# Residue replacements in a nanobody against the molybdopterin synthase sulfur carrier subunit

Target, the bacterial molybdopterin synthase sulfur carrier subunit: MITVKLFADLREAAGVKDLELQAQTVAEALAQLRARFGEKLEAHLPRAAVLVNGENVRFLKGEKTRLKPGDTLSLLPPVAGG

Starting nanobody, numbered sequentially along the chain: QVKLEESGGGSVQTGGSLRLTCAASGRTSLLLLMGWFRQAPGKEREFVSGISRSRSRTGYADSVKGRFTISRDNAKNTVDLQMNSLKPEDTAIYYCAADIVLGSDLSYENFLYWGQGTQVTVSS

A model of the two together, with the target as the first chain:
Amino acid sequence: MITVKLFADLREAAGVKDLELQAQTVAEALAQLRARFGEKLEAHLPRAAVLVNGENVRFLKGEKTRLKPGDTLSLLPPVAGG
Amino acid sequence: QVKLEESGGGSVQTGGSLRLTCAASGRTSLLLLMGWFRQAPGKEREFVSGISRSRSRTGYADSVKGRFTISRDNAKNTVDLQMNSLKPEDTAIYYCAADIVLGSDLSYENFLYWGQGTQVTVSS
């Protein structure tokens, strides 16, 4: 079981800020979020910055990054300014 | 990919008991939250009880606390609602619901999966 934290526009679109779900990889977690929240999150997820325990997954294995029980997955709006 | 089927509904007199069972099939290992809602004629659907997959977190509506008990069997993929000391105001269609996420509030009304409902009627 992992914790997911949603920020800013993602939080507003999903209607929740914190939740738990069962996933073994970042890809699996994102797939479950799409299944649960559907079109509410569809436009936001591809552009989101994705952090595992505070570290952006682009510095890890991307969506292949493995998740352990107790990990925190944070989804934030894109960081880059225009 | 998840189906929920309720059973155990029926008619009883005031003070009676009923046990509802919800059987889940399909990809049930992802169901972190299961529970029951009910809808009386002319009223909005309301939360009755919920239970986490670990069974460590349970919730009850104030109107049913002390009378209803929720339990979950992960090996059988079932959730049961034991309803004791039934009153006419418990008359409703009872719906099983399930979700793949677990938030801080077990009574979240936007569950991903829903059953067809089972009628419970409590006569005076």

All structures and binding changes here are computed predictions, not laboratory measurements.

## Arginine 57 to leucine, leucine 102 to glutamine, glycine 103 to lysine

In the starting binder, the first parent, Arg57 of CDR2 forms a salt bridge with target Glu20. In CDR3, Leu102 shares a backbone hydrogen bond with that glutamate, and Gly103 grazes target Asp18 and Leu19.

Against the target, these replacements make for a worse predicted binder, so the parent stays. The variant cannot be placed reliably; losing the salt bridge may contribute, but no replacement is isolated.

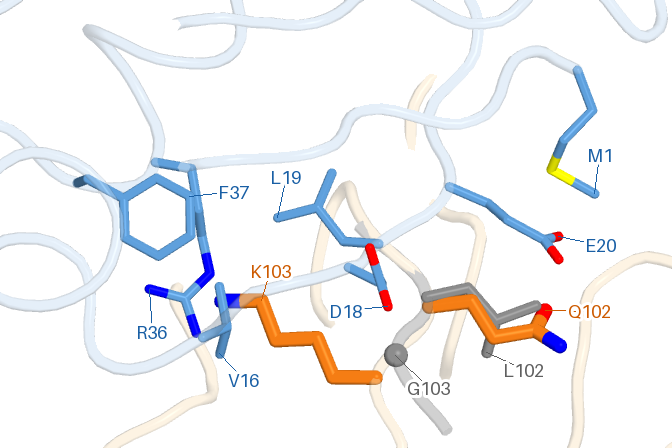
Leucine 102 to glutamine and glycine 103 to lysine on the parent's pose, with old side chains gray, new ones orange, and target residues, including Asp18, Leu19 and Glu20, blue. Here and below, any dashes link polar atoms that lie close in one sampled model; the discussion ignores those that don't recur across predictions.

## Glycine 103 to leucine, glutamate 109 to lysine

Binder Gly103 only brushes target Asp18 and Leu19, while Glu109, also in CDR3, has no lasting contact.

With both replacements in place, the binder is predicted to outperform the parent, and both carry forward. Leu103 rests against target Val16 and Leu19, whereas Lys109 finds no steady partner. Covering that hydrophobic patch probably helps, although the replacements are not tested separately.

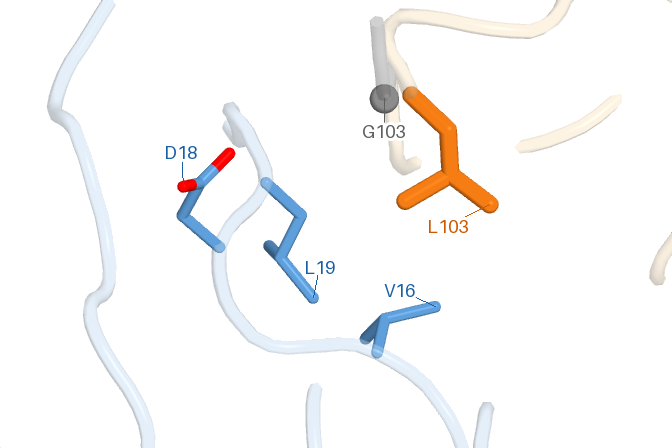
Glycine 103 to leucine, beside target Val16, Asp18 and Leu19.

## Tyrosine 108 to aspartate, phenylalanine 111 to lysine

Both of these CDR3 aromatic residues lightly touch target Arg36.

Replacing them together strongly disfavors predicted binding, and the variant is dropped. No dependable pose emerges. A lysine near the positive Arg36 could be repelled, but this variant alone cannot apportion blame.

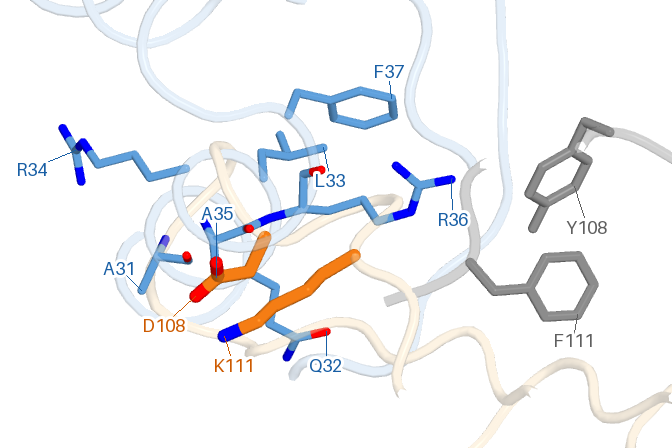
Tyrosine 108 to aspartate and phenylalanine 111 to lysine on the parent's pose, along target Ala31 to Phe37.

## Aspartate 99 to glutamate

Asp99 in CDR3 lies against Arg36, on a target helix, and forms a salt bridge with it.

Predicted binding goes down, so Asp99 stays. The variant's placement is uncertain. Glutamate keeps the charge but adds a methylene group, which suggests that reach matters to this salt bridge.

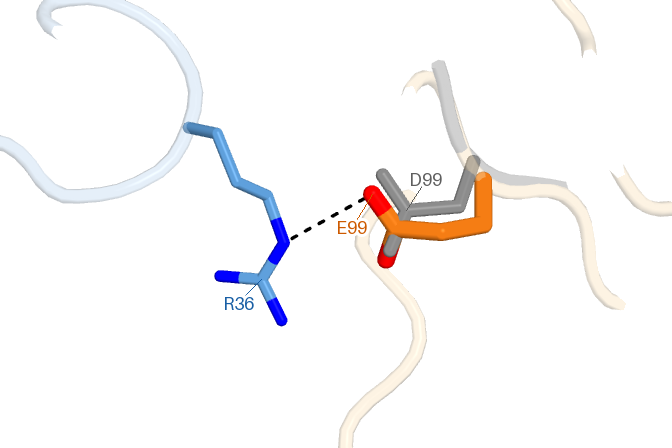
Aspartate 99 to glutamate, beside target Arg36.

## Leucine 32 to tyrosine

Leu32 in CDR1 nestles against target Met1 and Leu21.

Tyrosine here makes for a worse predicted binder and is not kept. Its contacts cannot be assigned, but a large, rigid ring may fit poorly against these hydrophobic side chains.

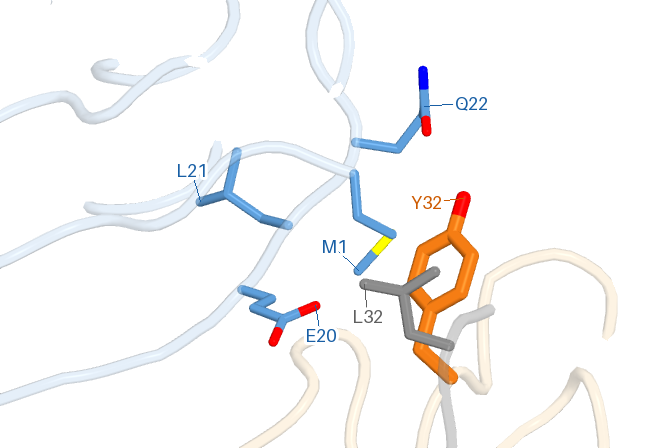
Leucine 32 to tyrosine, near target Met1, Glu20, Leu21 and Gln22.

## Leucine 30 to arginine, aspartate 99 to lysine, asparagine 110 to aspartate

Leu30 in CDR1 leans on target Gln22. In CDR3, Asp99 pairs with target Arg36, and Asn110 makes a backbone hydrogen bond to it.

With these replacements, the binder is expected to fall far short of the parent, which stays. No convincing complex is modelled. Reversing the charge that faces Arg36 is a plausible cause, though the other replacements may contribute.

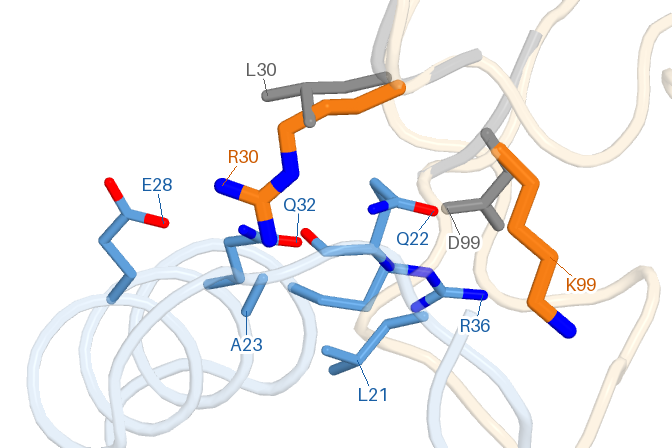
Leucine 30 to arginine and aspartate 99 to lysine on the parent's pose, near target Gln22, Gln32 and Arg36.

## Leucine 30 to serine, isoleucine 100 to valine, tyrosine 108 to phenylalanine

Binder Leu30 contacts target Gln22. In CDR3, Ile100 sits against target Gln32 and Arg36, and Tyr108 skims that arginine.

This combination disfavors predicted binding and is discarded. Ser30 has no steady contact, Val100 scarcely reaches Arg36, and binder Leu103 leaves its hydrophobic patch. Meanwhile, Phe108 meets target Gly15 and Val16, Leu102 meets target Met1, and Ser104 touches target Asp18 and hydrogen-bonds to its backbone. These gains apparently do not repay the lost packing.

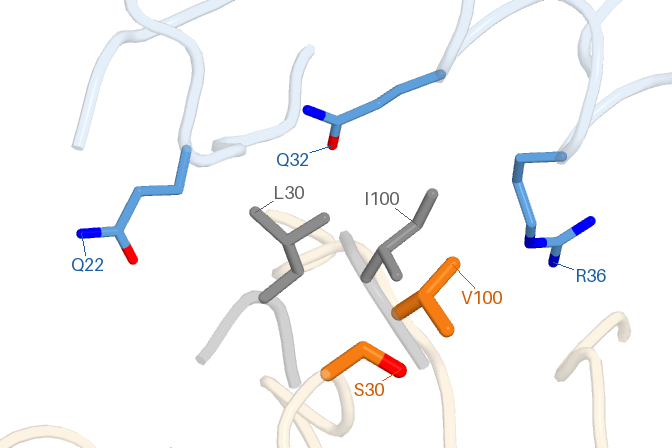
Isoleucine 100 to valine and leucine 30 to serine, with target Gln22, Gln32 and Arg36.

## Leucine 32 to phenylalanine

The parent's Leu32 still contacts target Met1 and Leu21.

Computed binding goes down, and leucine is retained. The pose is unresolved. Since phenylalanine lacks tyrosine's hydroxyl, the aromatic ring itself is the likelier difficulty in both variants.

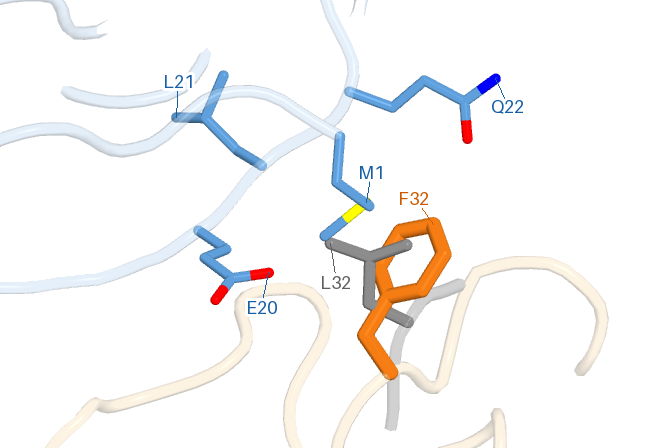
Leucine 32 to phenylalanine, near target Met1, Glu20, Leu21 and Gln22.

## Aspartate 99 to serine, valine 101 to histidine

Binder Asp99 supplies a salt bridge to target Arg36, while nearby Val101 fits against target Leu19, Leu21 and Arg36.

The pair makes for a much worse predicted binder, leaving the parent unchanged. There is no trustworthy pose to inspect. Serine removes the charge and histidine brings a larger, polar ring to a mostly hydrophobic site; either could be responsible.

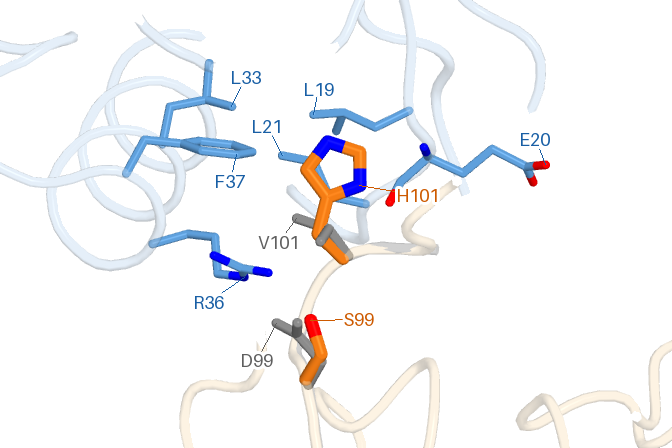
Aspartate 99 to serine and valine 101 to histidine on the parent's pose, near target Leu19, Leu21, Arg36 and Phe37.

## Tyrosine 108 to aspartate

Binder Tyr108, in glancing contact with target Arg36, is now replaced alone.

With aspartate in place, the binder is predicted to outperform the parent and succeeds it. Asp108 also just grazes Arg36, so direct contacts do not explain the gain, though longer-range charge attraction might. The result also implicates Lys111 in the earlier paired loss: a useful replacement can be masked by its companion.

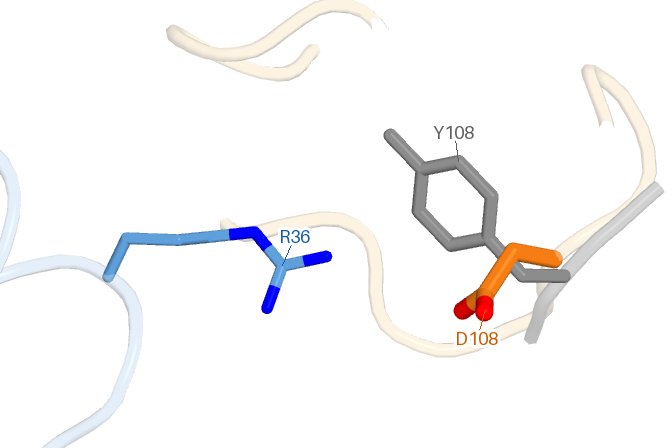
Tyrosine 108 to aspartate, beside target Arg36.

## Leucine 32 to isoleucine, leucine 102 to threonine, asparagine 110 to aspartate

Binder Leu32 touches target Met1 and Leu21, Leu102 lies against target Glu20 and bonds to its backbone, and Asn110 hydrogen-bonds to target Arg36.

Together, the replacements strongly disfavor predicted binding, and none is kept. The binder has no reliable placement. A shorter, polar residue at 102 may sacrifice packing, but its effect cannot be separated from the others.

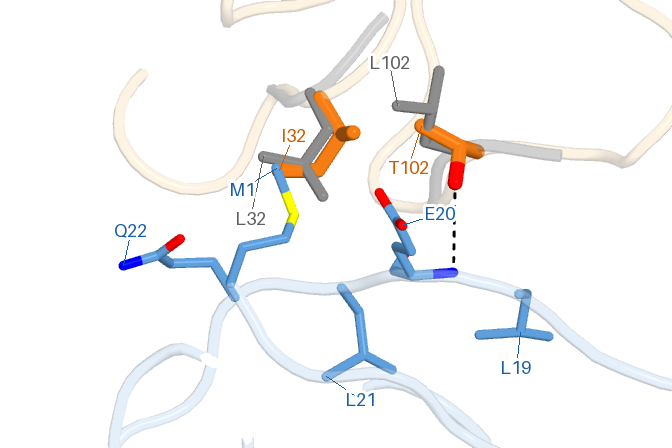
Leucine 32 to isoleucine and leucine 102 to threonine, near target Met1, Glu20 and Leu21.

## Phenylalanine 111 to proline

Phe111 in CDR3 makes only marginal contact with target Arg36.

Predicted binding goes up, and proline joins the parent. Pro111 hardly touches Arg36 either, but binder Asp108 now forms a salt bridge with that arginine. Proline restricts the backbone and may hold the loop in a shape that presents the aspartate.

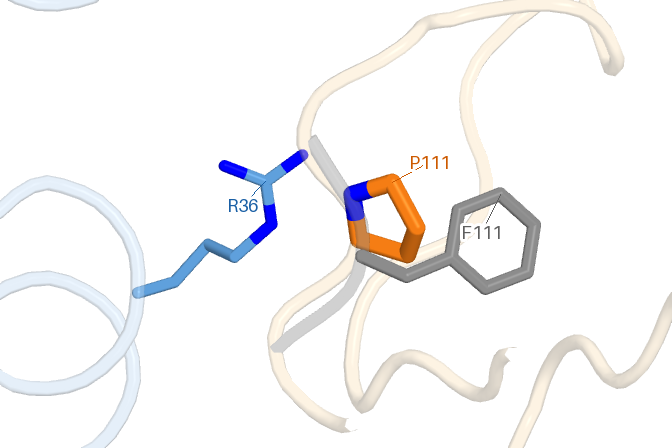
Phenylalanine 111 to proline, beside target Arg36.

## Leucine 33 to tyrosine

Leu33 in CDR1 has no persistent contact with the target.

Tyrosine makes for a better predicted binder and carries forward. Tyr33 likewise has no steady target partner, but binder Arg53 gains a hydrogen bond to target Gln22. The benefit is probably indirect, perhaps through the positioning of neighboring loops.

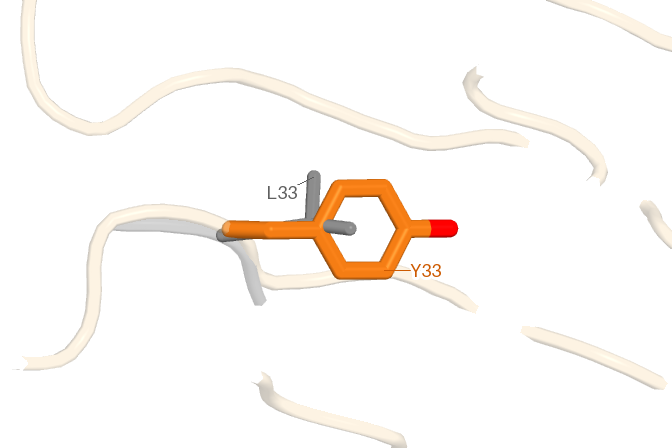
Leucine 33 to tyrosine, with no target residue close enough to draw.

## Leucine 32 to valine, serine 56 to threonine, serine 104 to lysine

Binder Leu32 rests on target Met1 and Leu21, Ser56 in CDR2 has no stable contact, and Ser104 in CDR3 brushes target Asp18.

With all three replacements, the binder is expected to outperform the parent and takes its place. Val32 keeps only Met1, while Thr56 and Lys104 make no steady contact. Elsewhere, Leu30 reaches target Gln32, Val101 adds target Phe37, and Leu102 adds target Met1. The binder's Arg53 hydrogen bond and Arg57 salt bridge disappear. The smaller valine may let the loops settle into better packing, but no single replacement can be credited.

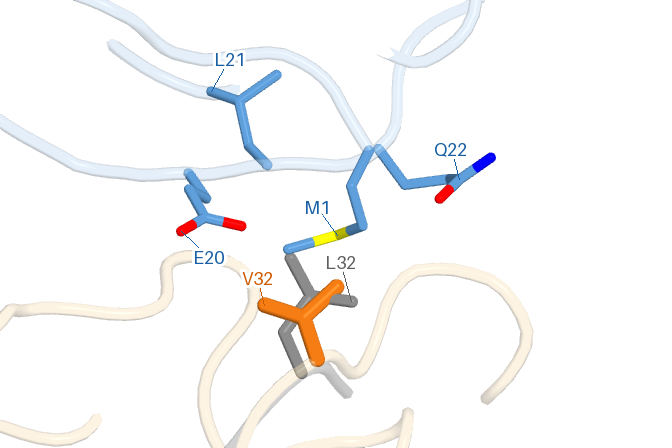
Leucine 32 to valine, near target Met1, Glu20, Leu21 and Gln22.

## Leucine 102 to serine

Binder Leu102 now presses against target Met1 and Glu20, keeping its backbone hydrogen bond with the latter.

Computed binding drops sharply, so leucine stays. Ser102 preserves the hydrogen bond but loses the packing. Binder Asp108 also loses its salt bridge to target Arg36, although Val32 gains target Leu21. Backbone pairing alone appears insufficient: the side chain probably helps seat CDR3.

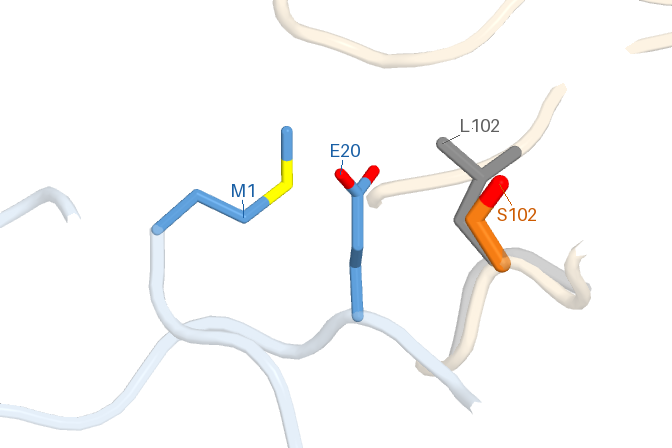
Leucine 102 to serine, with target Met1 and Glu20.

## Valine 101 to aspartate

Binder Val101 sits between the target's strand residues Leu19 and Leu21 and its helix residues Arg36 and Phe37.

Aspartate here strongly disfavors predicted binding and is not adopted. No credible pose results. Burying a charge among hydrophobic side chains probably costs more than attraction to Arg36 can return.

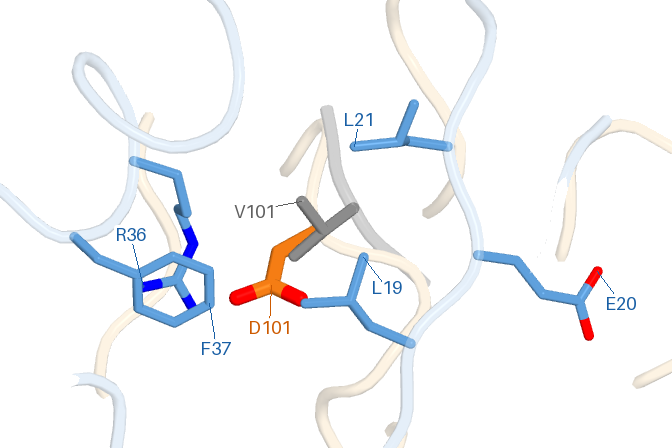
Valine 101 to aspartate on the parent's pose, among target Leu19, Leu21, Arg36 and Phe37.

## The final design and what the target wants

The best design, predicted to bind far better than the starting nanobody, is: QVKLEESGGGSVQTGGSLRLTCAASGRTSLLVYMGWFRQAPGKEREFVSGISRSRTRTGYADSVKGRFTISRDNAKNTVDLQMNSLKPEDTAIYYCAADIVLLKDLSDKNPLYWGQGTQVTVSS

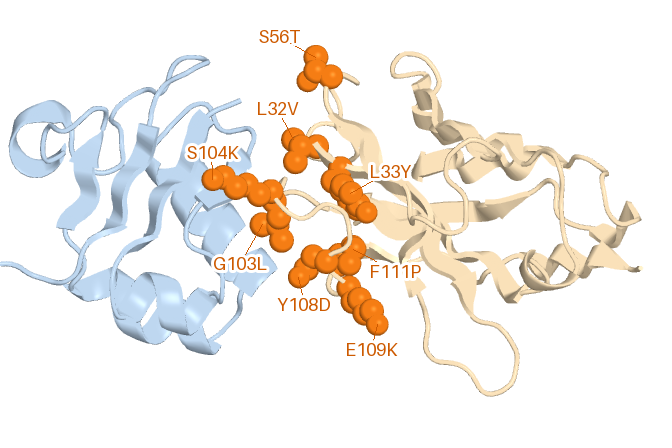
The whole final complex, with the target pale blue, the binder pale orange, and side chains that differ from the start as orange spheres.

The binder's retained replacements are Val32, Tyr33, Thr56, Leu103, Lys104, Asp108, Lys109 and Pro111, and CDR3 carries most of its confidently modelled interface.

The predictions favor an aliphatic run in that loop: Ile100 against the target helix, Val101 between helix and strand, Leu102 on target Met1 and Glu20 with its backbone hydrogen bond, and Leu103 over target Val16 and Leu19. In CDR1, Leu30 and a compact Val32 extend the packing.

They also favor surrounding target Arg36, with salt bridges from binder Asp99 and Asp108, a backbone hydrogen bond from Asn110 and packing from Leu112. Pro111 appears to support this arrangement.

On the binder, the predictions argue against aromatic rings at 32, a longer acid at 99, a negative charge at 101, a small polar residue at 102 and lysine at 111. Removing the negative charge at 99 or shrinking residues 30 and 100 also looks unfavorable, though that evidence comes only from combined replacements.